Target: the beta-lactamase-inhibitor-like PepSY-like domain-containing protein from Bacteroidota.

Target sequence: MKRPLIKIFKSPPKSVPEAIQKVLLSHFPGAINIDWEQKKVSYEAIFYMNDIEHIARFSHEGILKEYKKNLWPSELPKEIADECNKLGEIMNAIVILRKENRFFEVIIRDPALKRNLLLFNENGDLLDSHKL

Starting binder sequence: DAIKEFERAHNALARELREEGYSRETIGKLGKAFEALKEEYKDKLNSPEAAEEFKEKFEELAEKFRSQ

Computed backbone of the complex, before any changes:
Amino acid sequence: MKRPLIKIFKSPPKSVPEAIQKVLLSHFPGAINIDWEQKKVSYEAIFYMNDIEHIARFSHEGILKEYKKNLWPSELPKEIADECNKLGEIMNAIVILRKENRFFEVIIRDPALKRNLLLFNENGDLLDSHKL
Amino acid sequence: DAIKEFERAHNALARELREEGYSRETIGKLGKAFEALKEEYKDKLNSPEAAEEFKEKFEELAEKFRSQ
């Protein structure tokens, strides 16, 4: 089945409370191009700092629950980059911060040109792997 | 405003491509192509005809990067 085109012209997102907007800027001063989405139990912001996409999720009370940041492959911890390079070409990567835990999600293209998503903890342990 | 709507659309496309495993370089090329398109239309989007043309060209751009 052909994948549908993304919903690129959807309705403007609903506003979020000013207090939540201020919490975002306190965590990420200089955030620009901020786009909010209200989710069932959270508020999610997509924004940019230095041309790098960030995604942050806040509880309705304003607690930062998770954030994600795009990485260049050179920004991966060396052990993780080395392991990924043994398996294929690193296509892209993100860092995920949940509370005090840091994870790295890496997409590689193996020699058969199949893409795999790999999830590592900050110690370099592979936690999950699946084909895309 | 129309520019912000298109910026959100580009951001959504870039995120989708990342999740599908496109390289950081390819996603950057999409960003450059989008900025060029935005510059071409920056003073024209109050015209309904030009806004529709921008939408059509952006959809063509999206399909180009999704079809590789």

All structures and effects described are computed predictions, not measurements, and may not reflect real binding.

## Trial 1

R18→I replaces an arginine in binder helix 1 that forms a salt bridge with target E53, hydrogen-bonds to N70 and, through a backbone contact, N92, and packs against N92 and I94. The variant is predicted to underperform the baseline, the best design so far, which stays in place until outperformed. It cannot be placed confidently on the target, probably because isoleucine lacks arginine's reach and polar tip.

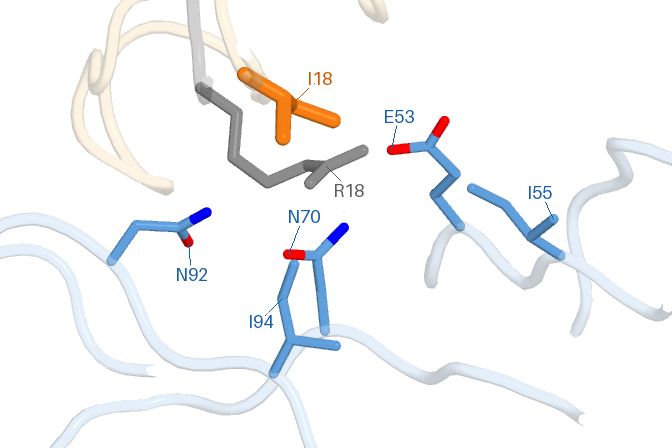
R18→I near target E53, N70, N92 and I94, with the old side chain gray, the new one orange and target residues blue. In every panel, a dashed line is a polar contact in that particular model; the description keeps to bonds found in a majority of the models.

## Trial 2

In E5→F + R24→Y + N46→D + R66→Q, binder E5 grazes target F9, and loop residue N46 has no steady contact. R24, in helix 2, lies against target W72 and hydrogen-bonds to the L71 and M91 backbones; R66, in helix 3, touches target L5 near the like-charged R3. The edits render the modelled binder far less sticky. Its pose is uncertain, and no single edit can be blamed.

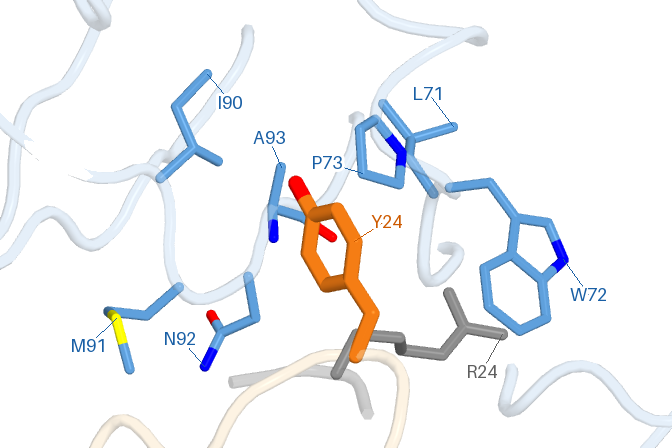
R24→Y near target L71, W72 and M91.

## Trial 3

R18→T + K55→M alters the arginine facing target E53 and a helix 3 lysine resting on target F9. Predicted association is strongly disfavored relative to the baseline. No reliable pose emerges; threonine is probably too short to substitute for arginine, though K55→M may contribute.

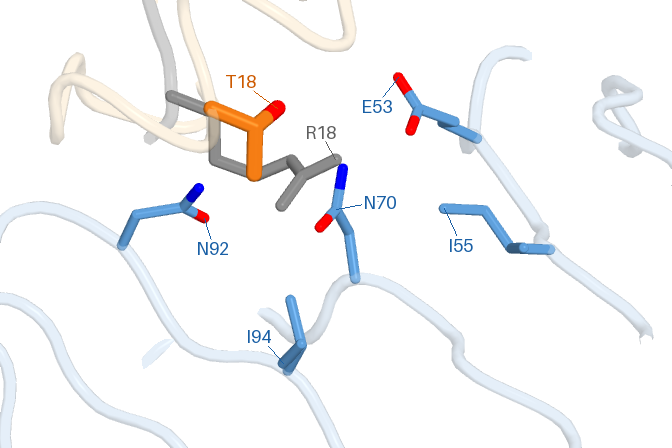
R18→T near target E53, N70 and N92.

## Trial 4

In F6→Y + S23→I + K55→S + F58→V, binder F6, K55 and F58 surround target F9, F58 also meets I8, and loop residue S23 brushes target M91. Of the two designs, the better predicted binder is the baseline, by far. The variant's placement is unresolved. Smaller side chains at 55 and 58 may leave this hydrophobic patch poorly covered.

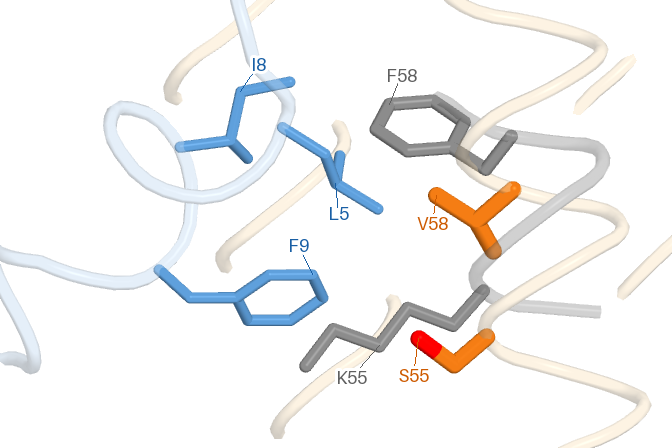
F58→V and K55→S near target L5, I8 and F9.

## Trial 5

S23→M + K55→L puts hydrophobic residues at binder positions touching target M91 lightly and F9 closely. Versus the baseline, the variant is probably much the weaker binder. It finds no dependable pose, and the original contacts do not explain why.

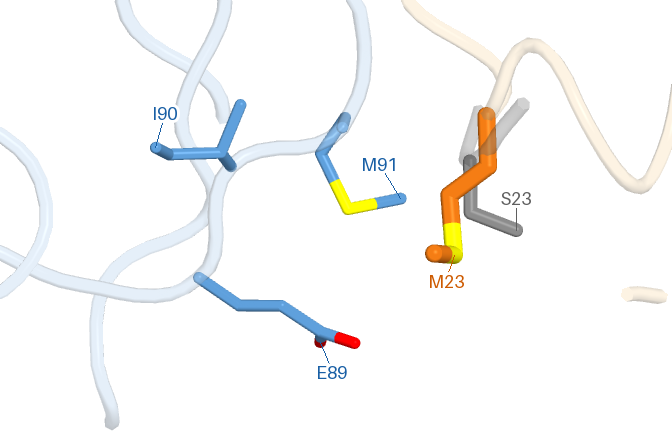
S23→M near target E89, I90 and M91.

## Trial 6

E5→F + E19→F replaces helix 1 glutamates that skim target F9 (E5) and target I107 and L132 (E19). The predicted outcome is a large loss of binding. The complex is poorly defined, so nearby hydrophobic target residues seem no guarantee that phenylalanine will fit.

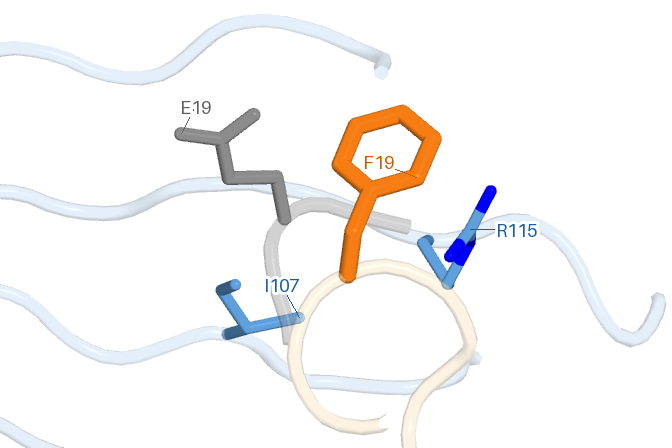
E19→F near target I107 and R115.

## Trial 7

R18→Y + R24→K + E59→Y + R66→W changes the binder arginines facing target E53, W72 and L5, respectively, and a helix 3 glutamate lying against F9. The variant is predicted to underperform the baseline badly. It has no trustworthy pose; losing R18 is a plausible cause, but is not isolated.

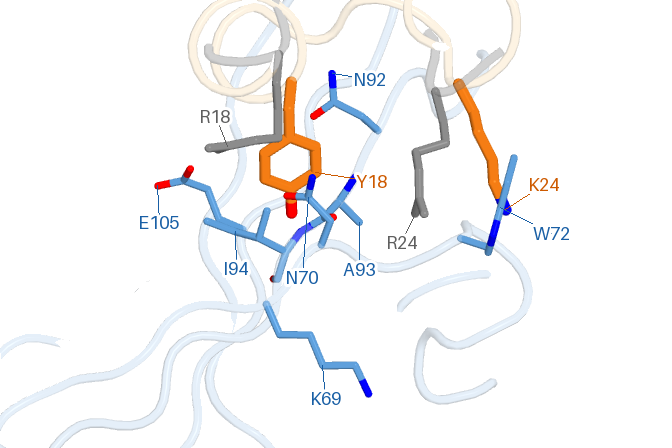
R18→Y and R24→K, laid onto the earlier design's pose, near target N70, W72 and N92.

## Trial 8

R18→W exchanges the arginine contacting target E53, N70, N92 and I94 for a large aromatic residue. The edit renders the modelled binder far less sticky. Its position on the target becomes uncertain, suggesting that bulk cannot replace a flexible, positively charged side chain.

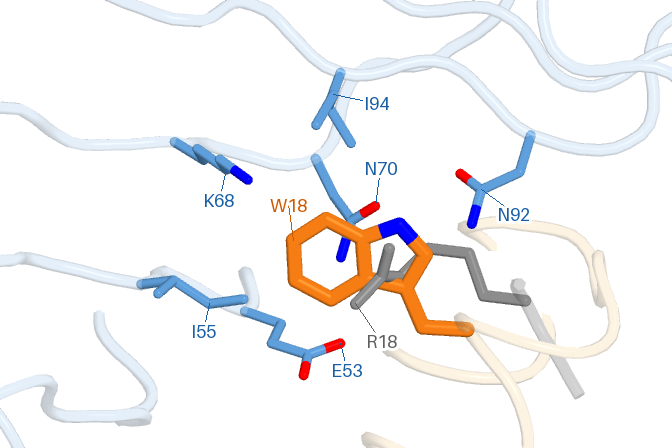
R18→W near target E53, N70, N92 and I94.

## Trial 9

R15→E + R18→E reverses the charge of helix 1 arginines that both pair with target E53; R15 also rests on I46. Computed association is heavily disfavored relative to the baseline. No convincing pose remains, probably because E53 would repel the new glutamates.

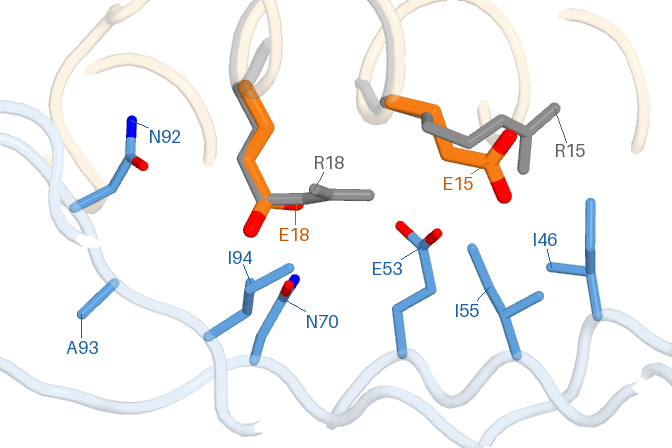
R15→E and R18→E, laid onto the earlier design's pose, near target I46, E53 and N92.

## Trial 10

E20→S + R24→Y replaces a helix 1 glutamate paired with target R3 and the arginine beside target L71, W72 and M91. Neither design is the better predicted binder, and the baseline stays. Binder S20 grazes target R115, while Y24 keeps the W72 packing and the backbone bond to M91. Binder R18 loses its E53 salt bridge, and R66 no longer sits near target R3. Tyrosine appears tolerated at 24, although gains and losses may cancel.

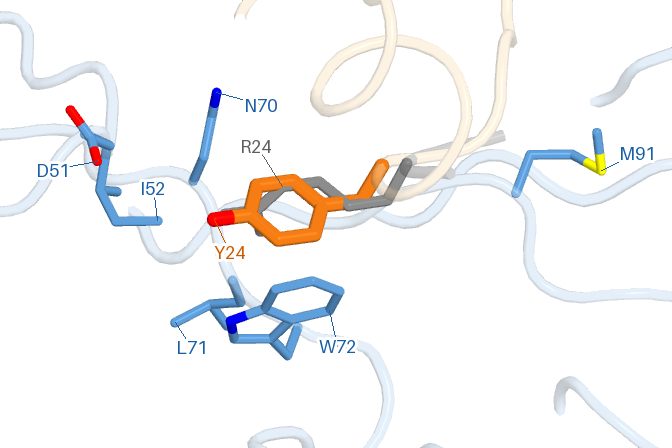
R24→Y near target N70, W72 and M91.

## Trial 11

A12→I enlarges a helix 1 residue with no steady target contact. The variant is probably about as good a binder as the baseline, which is retained. I12 only brushes target I8 and D35, apparently too lightly to matter. Binder N11 gains a hydrogen bond to the target N33 backbone, while R18 loses its bond to N70.

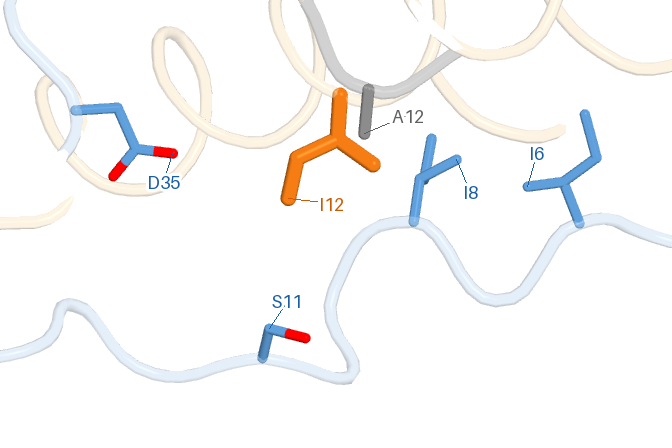
A12→I near target I8 and D35.

## Trial 12

R18→S + E19→V shortens the arginine facing target E53 and N92 and the glutamate skimming target I107 and L132. The predicted outcome is a severe loss of binding. The pose is unreliable, consistent with a need for arginine at 18, though valine may share the blame.

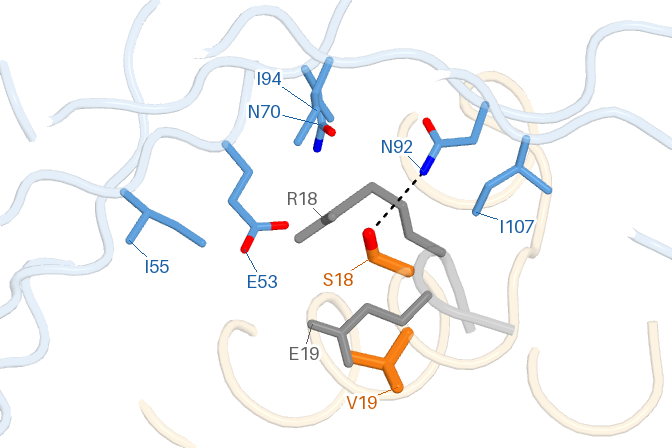
R18→S and E19→V near target E53, N92 and I107.

## Trial 13

In A12→V + K55→E + E59→D + R66→I, binder A12 has no steady contact, K55 and E59 lie against target F9, and R66 touches L5. The variant is predicted to underperform the baseline. V12 packs against target I8 and E55 pairs with K10, but D59 only grazes P4 and L5, and I66 disengages. Binder R24 gains packing on target N70 as R18 loses its bond there. Reduced coverage of F9 and L5 may outweigh the additions.

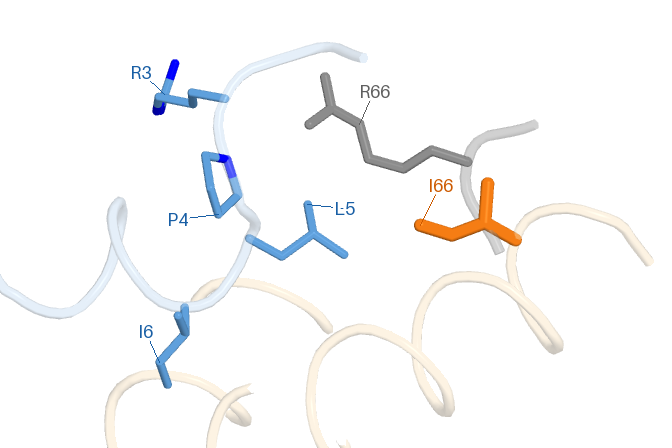
R66→I near target R3, P4 and L5.

## Trial 14

G21→S adds a side chain in the loop after helix 1, where the binder backbone hydrogen-bonds to target R115. The edit renders the modelled binder far less sticky. No well-defined pose is found; the turn may require glycine's backbone freedom or lack room for a side chain.

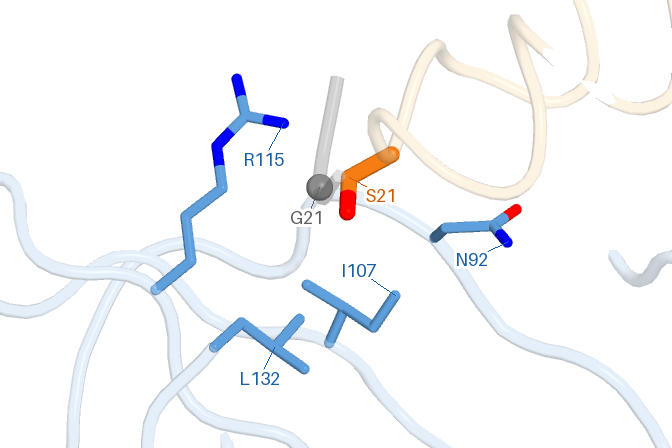
G21→S near target N92, I107 and R115.

## Trial 15

F6→W + G28→H changes a helix 1 residue packed against target F9 and a helix 2 glycine without steady contact. Predicted association is strongly favored over the baseline, and both edits are carried forward. H28 packs against target W72, whereas W6 only brushes F9. Binder K4, E7 and H10 gain contacts with target I34, N33 and Y48, respectively, while R18 loses its bonds to E53 and N70. The added ring packing and an apparent shift of helix 1 may both help, but neither edit is isolated.

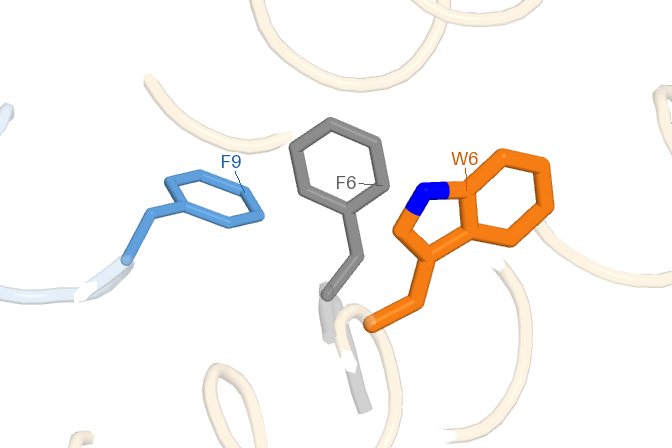
F6→W beside target F9.

## Trial 16

E7→H + G21→I alters the helix 1 glutamate now resting on target N33 and the loop glycine bonded to target R115. The better predicted binder, by a wide margin, is the baseline. The variant cannot be positioned reliably. Given trial 14, losing the glycine is the likelier cause.

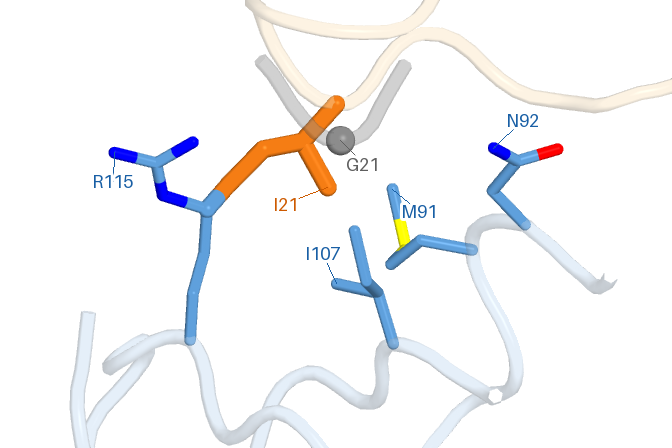
G21→I near target N92, I107 and R115.

## Trial 17

E7→I makes the binder residue against target N33 hydrophobic. The variant is probably the stronger binder and becomes the baseline. I7 keeps the N33 contact. Binder R8 gains a salt bridge with target D35 and a hydrogen bond to the S11 backbone, and N11 packs against I46, although K4 loses its bond to I34. An uncharged residue may let helix 1 settle better near the acidic D35.

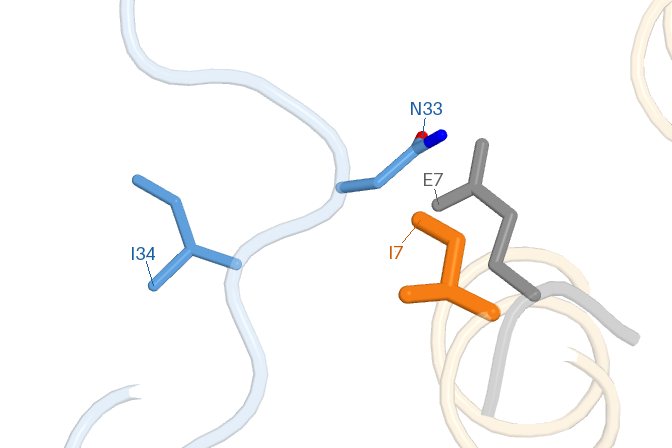
E7→I near target N33 and I34.

## Trial 18

In R24→Y + G31→Y + E35→Q + E63→K, binder R24 now hydrogen-bonds to target N70 and M91 and lies against L71, W72 and P73. In helix 2, G31 has no steady contact and E35 bonds to target N33; in helix 3, E63 grazes target R3. The predicted outcome is a gain in binding, and all the edits are kept.

Y24 packs against target I52, N70, W72 and N92, retaining the M91 backbone bond. Y31 meets target Y48 and D51, hydrogen-bonding to the latter. Q35 keeps the N33 bond, K63 brushes L5, and binder R15 gains packing on I55. Broader aromatic contact plausibly explains the gain, but R24→Y also appeared in trials 2 and 10 without improvement and cannot be credited alone.

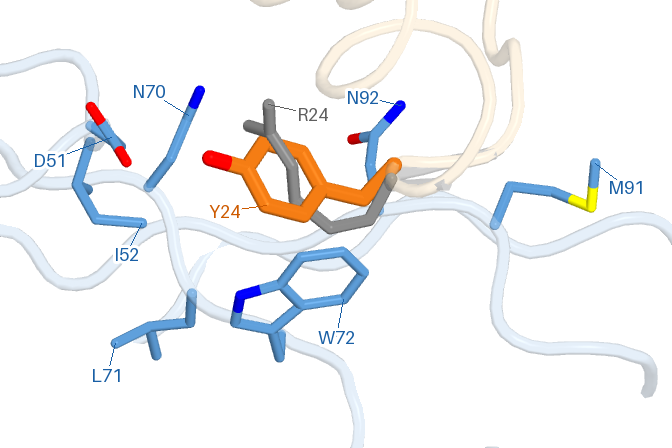
R24→Y near target I52, N70, W72 and N92.

## Trial 19

R18→I + K63→Q replaces the arginine that now pairs with target E105, bonds to N92 and packs against N92 and I94, along with the lysine brushing target L5. The variant is predicted to underperform the baseline. I18 only skims target E53, N70, N92 and I107, and Q63 grazes K2 and L5. Binder E5, A9 and Y24 lose packing on target F9, I8 and I52, respectively. As in trial 1, isoleucine probably lacks the reach and charge this site favors.

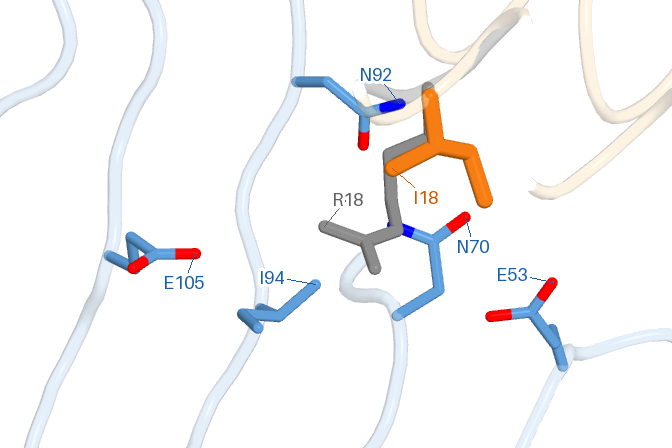
R18→I near target N92, I94 and E105.

## Final design

The best design comes from trial 18 and carries F6→W + E7→I + R24→Y + G28→H + G31→Y + E35→Q + E63→K. It is predicted to bind far better than the starting design, with a confidently modelled interface.

Final binder sequence: DAIKEWIRAHNALARELREEGYSYETIHKLYKAFQALKEEYKDKLNSPEAAEEFKEKFEELAKKFRSQ

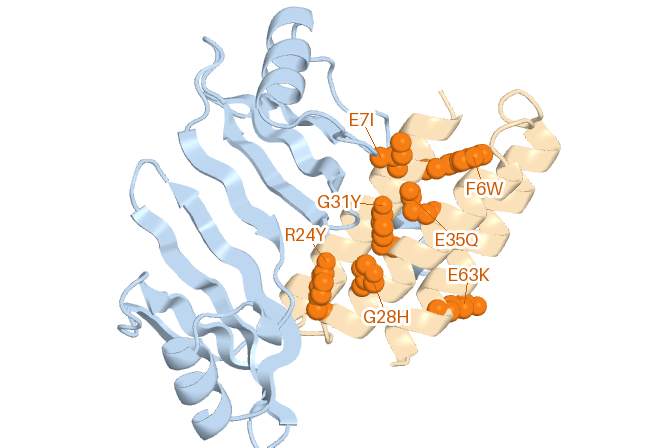
The final complex, with the target pale blue, the binder pale orange and side chains that differ from the start as orange spheres.

## What the target favors

The predictions most clearly favor arginine at binder position 18, reaching past target N92 and I94 to an acidic partner, E53 or E105, and glycine at 21 beside target R115. Along helix 1, they favor isoleucine at 7 against target N33, in a design where binder R8 pairs with D35 and R15 covers I46 and I55.

On helix 2, they favor ring-bearing side chains, though these were introduced only alongside other edits: Y24 and H28 against target W72, and Y31 against Y48 and D51. The target's hydrophobic I8 and F9 appear best kept covered by binder A9, K55 and F58.

The predictions disfavor replacing R18 or G21 and, less certainly because the edits were combined, acidic residues facing target E53, phenylalanine at binder position 5, and substitutions for the binder residues at 55 and 58.